User: The target is an EAL domain-containing protein from Vibrio, possibly just one domain of it: MKVTYNTVDDPVQELVEIDPDGWAFIKYDGFIFKGVYQPIFDRAGRIVAYEGLARITDMDGAVISPEEYLKPIRQNHKGLMLFFLITGKVHFINFSKFSSGSVSLFVNAPPCVFNTLGNISGAIEQLLIRLKMLGIPRESVVYEIMEDSNSEMSLMAQGIENLKQVNIRVALDDFGSMHCDMTRVKRHQVDIVKIDKTLIQNAEENKAQLLEVIEYCRSKNIKIVAEGIETHEQKAQMMKLGIDFFQGYFMGRPTPAKTIIPK

The starting binder is this nanobody: DVQLVESGGGLVQAGGSLRLSCAASGFTFSRYYDYWGRQAPGKGREWVSGIDSSDGGTAYASSVKGRFTISRDNAKNTLYLQMNNLKPEDTALYYCARFVFLKGNKVKDYWGQGTQVTVSS

Predicted complex (target, then binder):
Amino acid sequence: MKVTYNTVDDPVQELVEIDPDGWAFIKYDGFIFKGVYQPIFDRAGRIVAYEGLARITDMDGAVISPEEYLKPIRQNHKGLMLFFLITGKVHFINFSKFSSGSVSLFVNAPPCVFNTLGNISGAIEQLLIRLKMLGIPRESVVYEIMEDSNSEMSLMAQGIENLKQVNIRVALDDFGSMHCDMTRVKRHQVDIVKIDKTLIQNAEENKAQLLEVIEYCRSKNIKIVAEGIETHEQKAQMMKLGIDFFQGYFMGRPTPAKTIIPK
Amino acid sequence: DVQLVESGGGLVQAGGSLRLSCAASGFTFSRYYDYWGRQAPGKGREWVSGIDSSDGGTAYASSVKGRFTISRDNAKNTLYLQMNNLKPEDTALYYCARFVFLKGNKVKDYWGQGTQVTVSS
Repeated sequence: MKVTYNTVDDPVQELVEIDPDGWAFIKYDGFIFKGVYQPIFDRAGRIVAYEGLARITDMDGAVISPEEYLKPIRQNHKGLMLFFLITGKVHFINFSKFSSGSVSLFVNAPPCVFNTLGNISGAIEQLLIRLKMLGIPRESVVYEIMEDSNSEMSLMAQGIENLKQVNIRVALDDFGSMHCDMTRVKRHQVDIVKIDKTLIQNAEENKAQLLEVIEYCRSKNIKIVAEGIETHEQKAQMMKLGIDFFQGYFMGRPTPAKTIIPK
Repeated sequence: DVQLVESGGGLVQAGGSLRLSCAASGFTFSRYYDYWGRQAPGKGREWVSGIDSSDGGTAYASSVKGRFTISRDNAKNTLYLQMNNLKPEDTALYYCARFVFLKGNKVKDYWGQGTQVTVSS
């Protein structure tokens, strides 16, 4: 089956609005989608990336977590794709304004995005054109894989490979959570593994698992982010284990883009 | 053989204007994105402005937005950059580029040699 790529429309571009401070957001389906950005630090304490996170409110101003928003549409690939397009558009526009050129952006992507990038003709080209239109170096973009099933793993492989061929990195989230183990790490051939906060919070109990993933990643030149760092002691433990990058409330909370570039 | 040739650079006083041109020839690719970059002495390359070949959509770096205008004449296969209200900080080698899609999901940027713009105070 051949899908014809048209270069014409970014399907969510017409939805983009700009707040009084100059930052992008999108209103869709009774919700307002804004971006917040959480810094990721290297071992020297320098900011090397931001993770783009959705801040979703209804029209009455009530905050809806991304997890709560996604839960009812978890099996709806069209809804997941649209969520990705909306949040990605907001994040890329805002990143293009606050980036200093040496900092990366992590964007969360459901499995259907990788299937599309691998199997729909023209999809990777459209992505690359949109990054160029925003002046974003494609090497600064990291797609973070959201939770996937075993059947989805095989469908994602071509998309992950296509991204690697154009120097867009891929990260695996939530290692050590209920459904992310060494099998997922080995199968996806990712560039970055993010270690879940539950492993970090119980590091001594999880030392064997932590050492296993660290040894594997080191052997494959895969970088590791320790997420959910809440204390100095947790950071020190991860430093001792040789972890590359750090994220969590102790290091820095998610903040609106305007706080990255002070007035 | 593909070629991008810039022209229109020169010396101009602050507050002045210049119009750069970039003639493209020899390209057979159906998908591409044209853009201008610049490189000041001792600095890295900076993306300045781009235009989508398919819909004419334009984008600008924040440092030039409102002062520079990108355009393309498809019949002449020529890319333009109108630069107004020039500042000494705009002094750089300006180059045009074409980003193309190759077989096997490969990509390539083709670069012109550049044209020097010098803004005196």

How does it sit?

Advisor: Every structure and binding effect here is a computed best guess, not a measurement. Numbering runs sequentially along each chain, without an antibody scheme.

The nanobody rests against a helix, with Y33, Y35 and F99 surrounding target K132 and D109 forming a salt bridge to it. Binder F101 covers target E125, L128 and I129. At the edges, binder S54 hydrogen-bonds to target T7, and binder N105 to target N162.

User: What does the CDR1 swap R31Y do?

Advisor: It is expected to hurt, so the start remains the current lead. Arginine only grazes target T7 and E125, yet tyrosine leaves no reliable pose. Such faint contacts don't explain the loss.

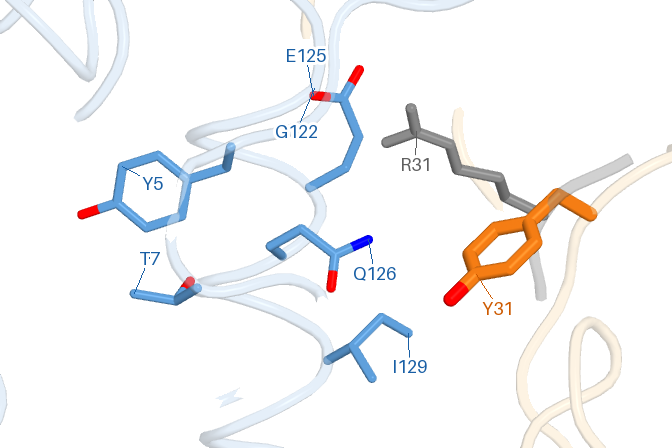
R31Y near target T7 and E125, with the old side chain gray, the new one orange and target residues blue. Here and below, any dashes link polar atoms that lie close in one sampled model; a bond that most other predictions lack is treated as absent in the text.

User: And S54Q, in CDR2?

Advisor: Predicted affinity increases, and this becomes the current lead. Serine's hydrogen bond to target T7 disappears, and glutamine finds no lasting partner. The nanobody repositions, which may matter, but the contacts leave the gain unexplained.

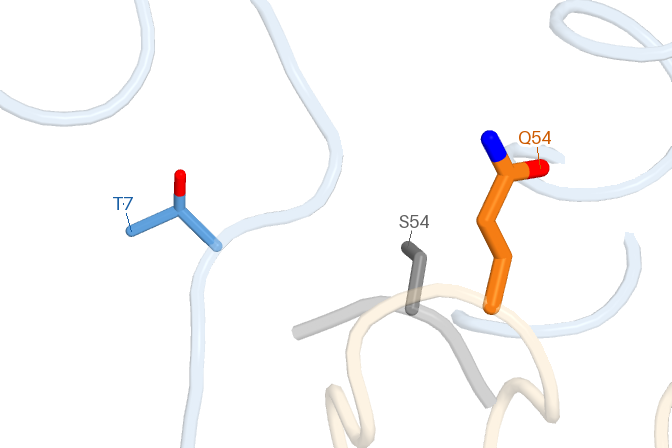
S54Q beside target T7.

User: What about T58R in the same loop?

Advisor: It is predicted to be neutral and is not kept. Threonine skims target T4, Y5 and M133, while arginine skims only the methionine. Binder N105 gains contact with target Q165, including a hydrogen bond, without evident benefit.

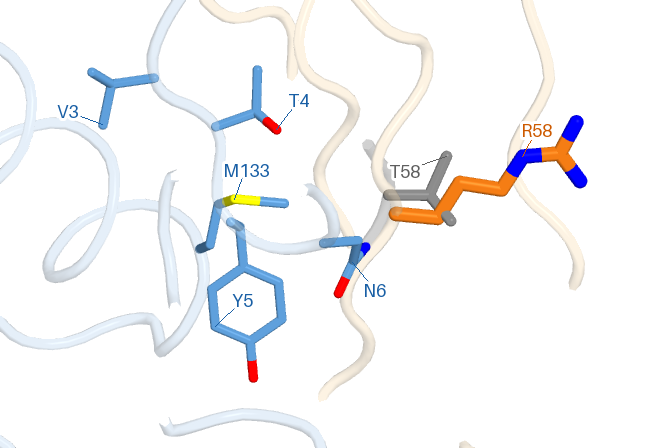
T58R with target T4, Y5 and M133.

User: How does a round combining D52Y, T58M and V107D fare?

Advisor: It is predicted to strengthen binding greatly, and all three swaps enter the current lead. Binder D52 hardly reaches target I129, whereas tyrosine lies against target V8 and I129 and hydrogen-bonds to E125. In CDR3, D107 replaces a loosely engaged valine and forms a salt bridge with target R138. Binder position 58 stays peripheral.

As the pose adjusts, binder R31 pairs with target E125 and binder N105 engages target Q165, while Y33 and Y35 on the nanobody give up some contacts around target K132. Added packing and charge pairing plausibly drive the gain, but this round cannot apportion credit.

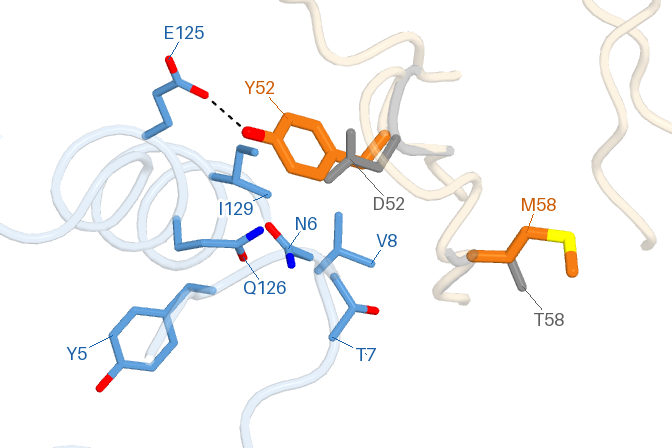
D52Y and T58M near target V8, E125 and I129, with the old binder laid onto the new pose.

User: What happens with Y35H, G57N and F99L?

Advisor: The predicted effect is strongly negative, so none is kept. Binder H35 still meets target K132, and position 57 remains marginal. Leucine at CDR3 position 99 keeps target K132 but loses target L128, and in the altered pose binder Y52 leaves target V8. Smaller side chains may cover the helix less well, though no swap is isolated.

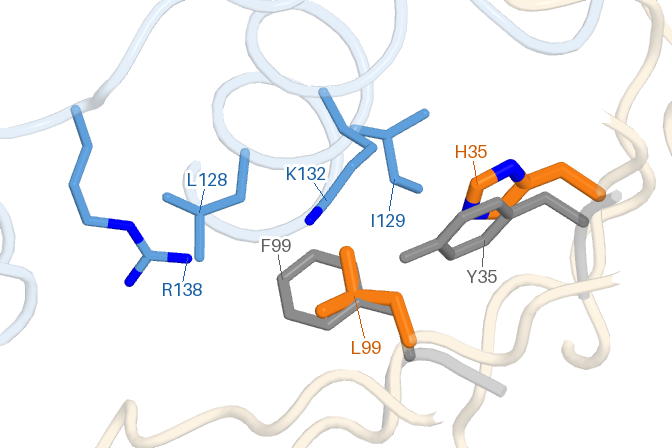
F99L and Y35H around target L128 and K132.

User: And N105L, in CDR3?

Advisor: This is expected to help, and it joins the current lead. Asparagine hydrogen-bonds to target N162 and Q165; leucine rests against both instead, and binder Y52 gains packing with target T7. Exposed hydrogen bonds compete with water, so a close nonpolar fit may be worth more here.

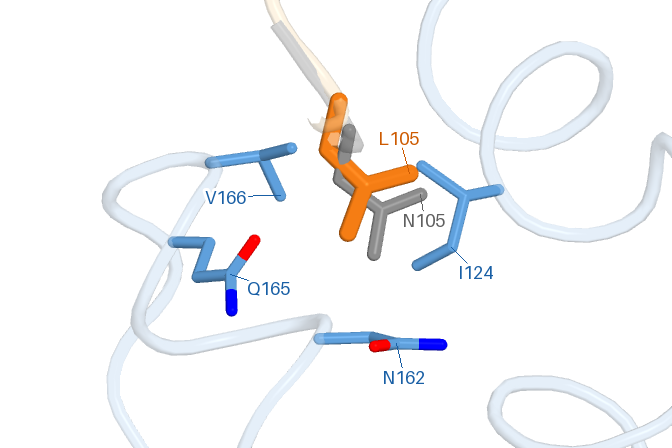
N105L beside target N162 and Q165.

User: What about Y52V, G57M and D109Q together?

Advisor: Predicted affinity decreases sharply, and the current lead stands. Valine contacts target M133 in place of tyrosine's T7, V8, E125 and I129. Binder Q109 reduces the salt bridge with target K132 to a hydrogen bond, while binder M57 merely brushes target D9. The nanobody also moves, separating its Y33, D55 and K65 from target V8, T7 and E14, respectively. Any of these losses could contribute.

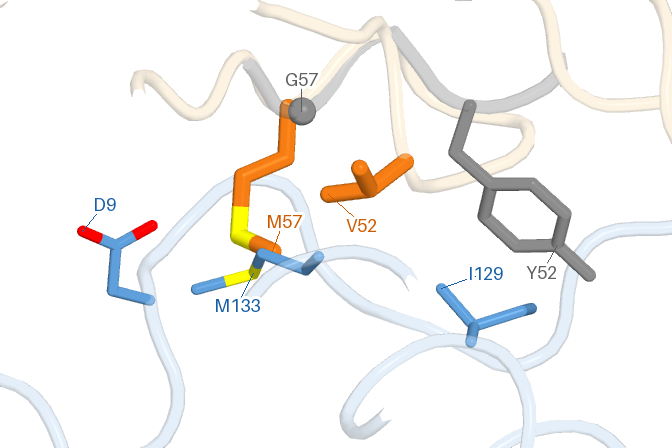
Y52V and G57M near target D9, I129 and M133, with the old binder laid onto the new pose.

User: How do D55Q, F99T and D107W fare?

Advisor: They are predicted to be highly deleterious and are dropped. In the current lead, D55 hydrogen-bonds to target T7, F99 covers target L128 and K132, and binder D107 pairs with target R138. The variant has no dependable pose, so its new contacts and each swap's share are unknown.

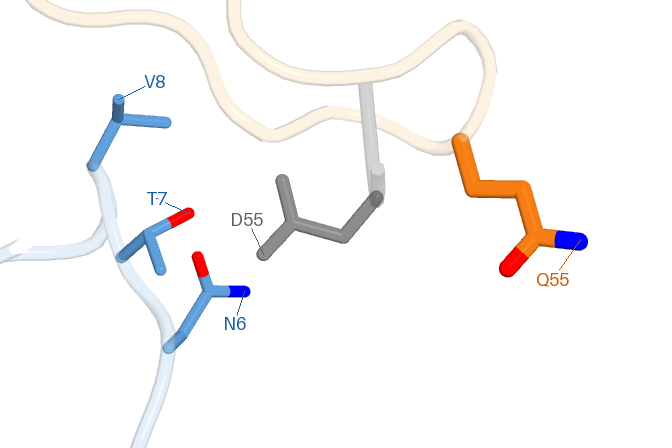
D55Q near target N6, T7 and V8, with the variant laid onto the earlier design's pose.

User: What does Y52M do alone?

Advisor: It is predicted to weaken binding, so tyrosine stays. Methionine preserves packing against target V8 and I129, but loses target T7 and the hydrogen bond to E125. Binder D55 also lets go of target T7. This suggests that nonpolar bulk does only part of tyrosine's job.

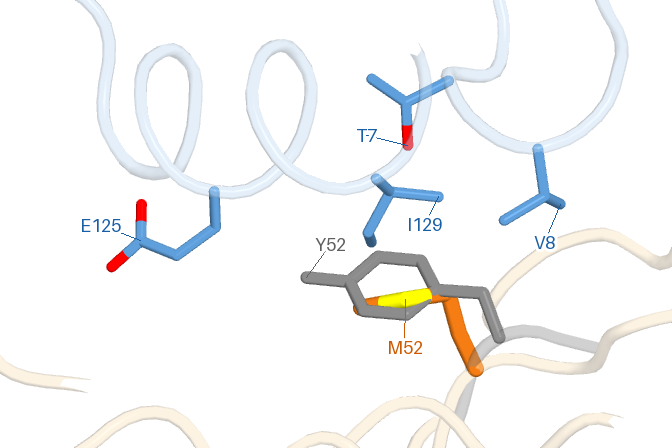
Y52M among target T7, V8, E125 and I129.

User: And D55M, in CDR2?

Advisor: It is expected to hurt badly and is not kept. Aspartate hydrogen-bonds to both the backbone and side chain of target T7, whereas methionine only grazes target N6 and D9. Binder Y52 loses target T7 too, and binder K65 loses target E14. The short carboxylate probably pins this loop in place.

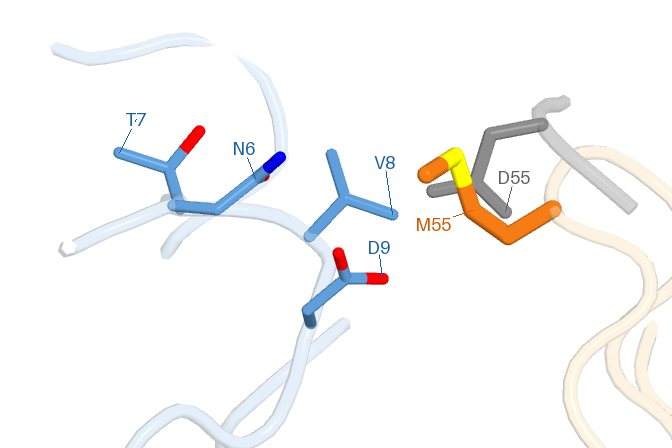
D55M beside target N6, T7, V8 and D9.

User: What about Y35E, in CDR1?

Advisor: The predicted effect is very negative, leaving the current lead unchanged. Tyrosine lies against target K132. Glutamate could in principle pair with that lysine, but no trustworthy pose emerges. The position may need a broad ring against the lysine's carbon chain more than an opposite charge.

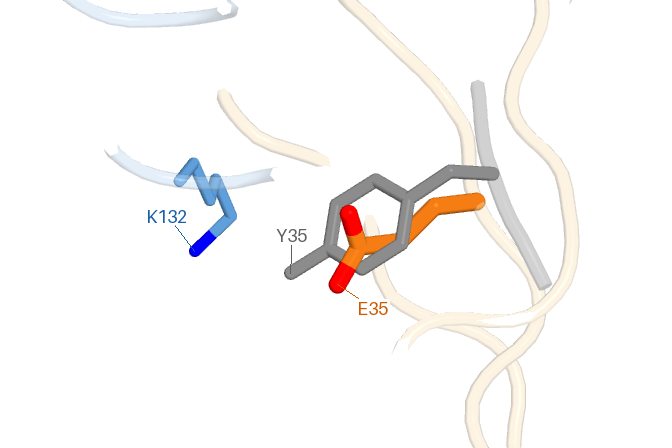
Y35E with target K132.

User: How does D107W do by itself?

Advisor: Predicted affinity decreases steeply, so aspartate stays. Tryptophan cannot form the salt bridge to target R138, and the nanobody's placement becomes uncertain. Lost charge, added bulk or both may be responsible. This swap could account for the outcome of the earlier round containing it, though that doesn't clear its companions.

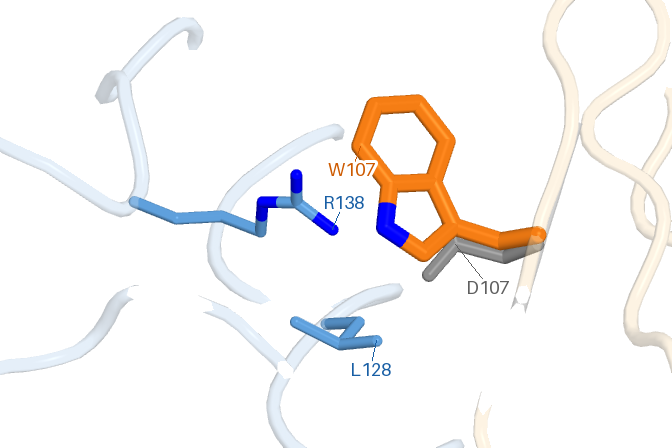
D107W near target L128 and R138.

User: What about a round with R31Y, Y52S and D55R?

Advisor: It is predicted to weaken binding greatly and is set aside. Binder Y31 rests against target G122 and E125 but lacks arginine's salt bridge. Serine keeps only glancing contacts where tyrosine fitted closely, and binder R55 loses the hydrogen bonds to target T7. In the changed pose, binder Y33 gains target M133 while binder K65 loses target E14. The polar losses may add up, but their shares are unresolved.

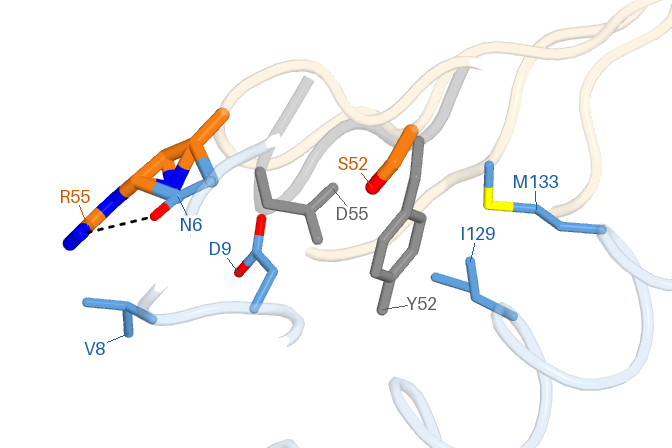
D55R and Y52S near target V8, D9 and I129, with the old binder laid onto the new pose.

User: And F101N, in CDR3?

Advisor: It is predicted to be severely deleterious and is not kept. Phenylalanine lies across target E125 and I129, and with asparagine no convincing pose appears. A small polar amide probably cannot replace that broad nonpolar face.

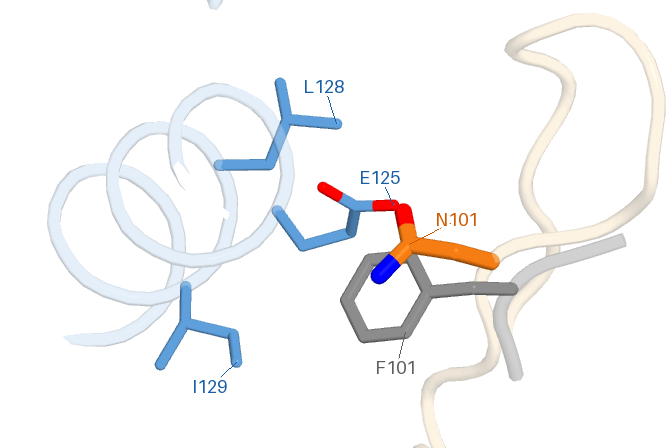
F101N beside target E125, L128 and I129.

User: Which design comes out best, and what does this target want?

Advisor: The best carries D52Y, S54Q, T58M, N105L and V107D. Its modelled interface is confident, and it is predicted to bind far better than the start. Its sequence is: DVQLVESGGGLVQAGGSLRLSCAASGFTFSRYYDYWGRQAPGKGREWVSGIYSQDGGMAYASSVKGRFTISRDNAKNTLYLQMNNLKPEDTALYYCARFVFLKGLKDKDYWGQGTQVTVSS

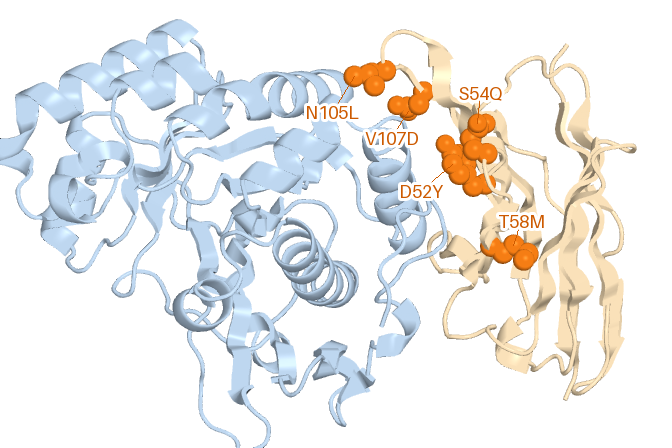
The final complex, with the target pale blue, the binder pale orange and side chains differing from the start as orange spheres.

The predictions favor broad aromatic side chains at binder positions 35, 99 and 101, covering the target helix from E125 to K132. They favor tyrosine at 52 for both packing and hydrogen bonding, aspartate at 55 to hold target T7, and leucine over asparagine at 105. Around this core, binder R31, K65, D107 and D109 pair with target E125, E14, R138 and K132, respectively, with the clearest support for binder D107. The predictions argue against shrinking the aromatics, putting an acid at 35, or trading the aspartates at 55 and 107 for large nonpolar groups.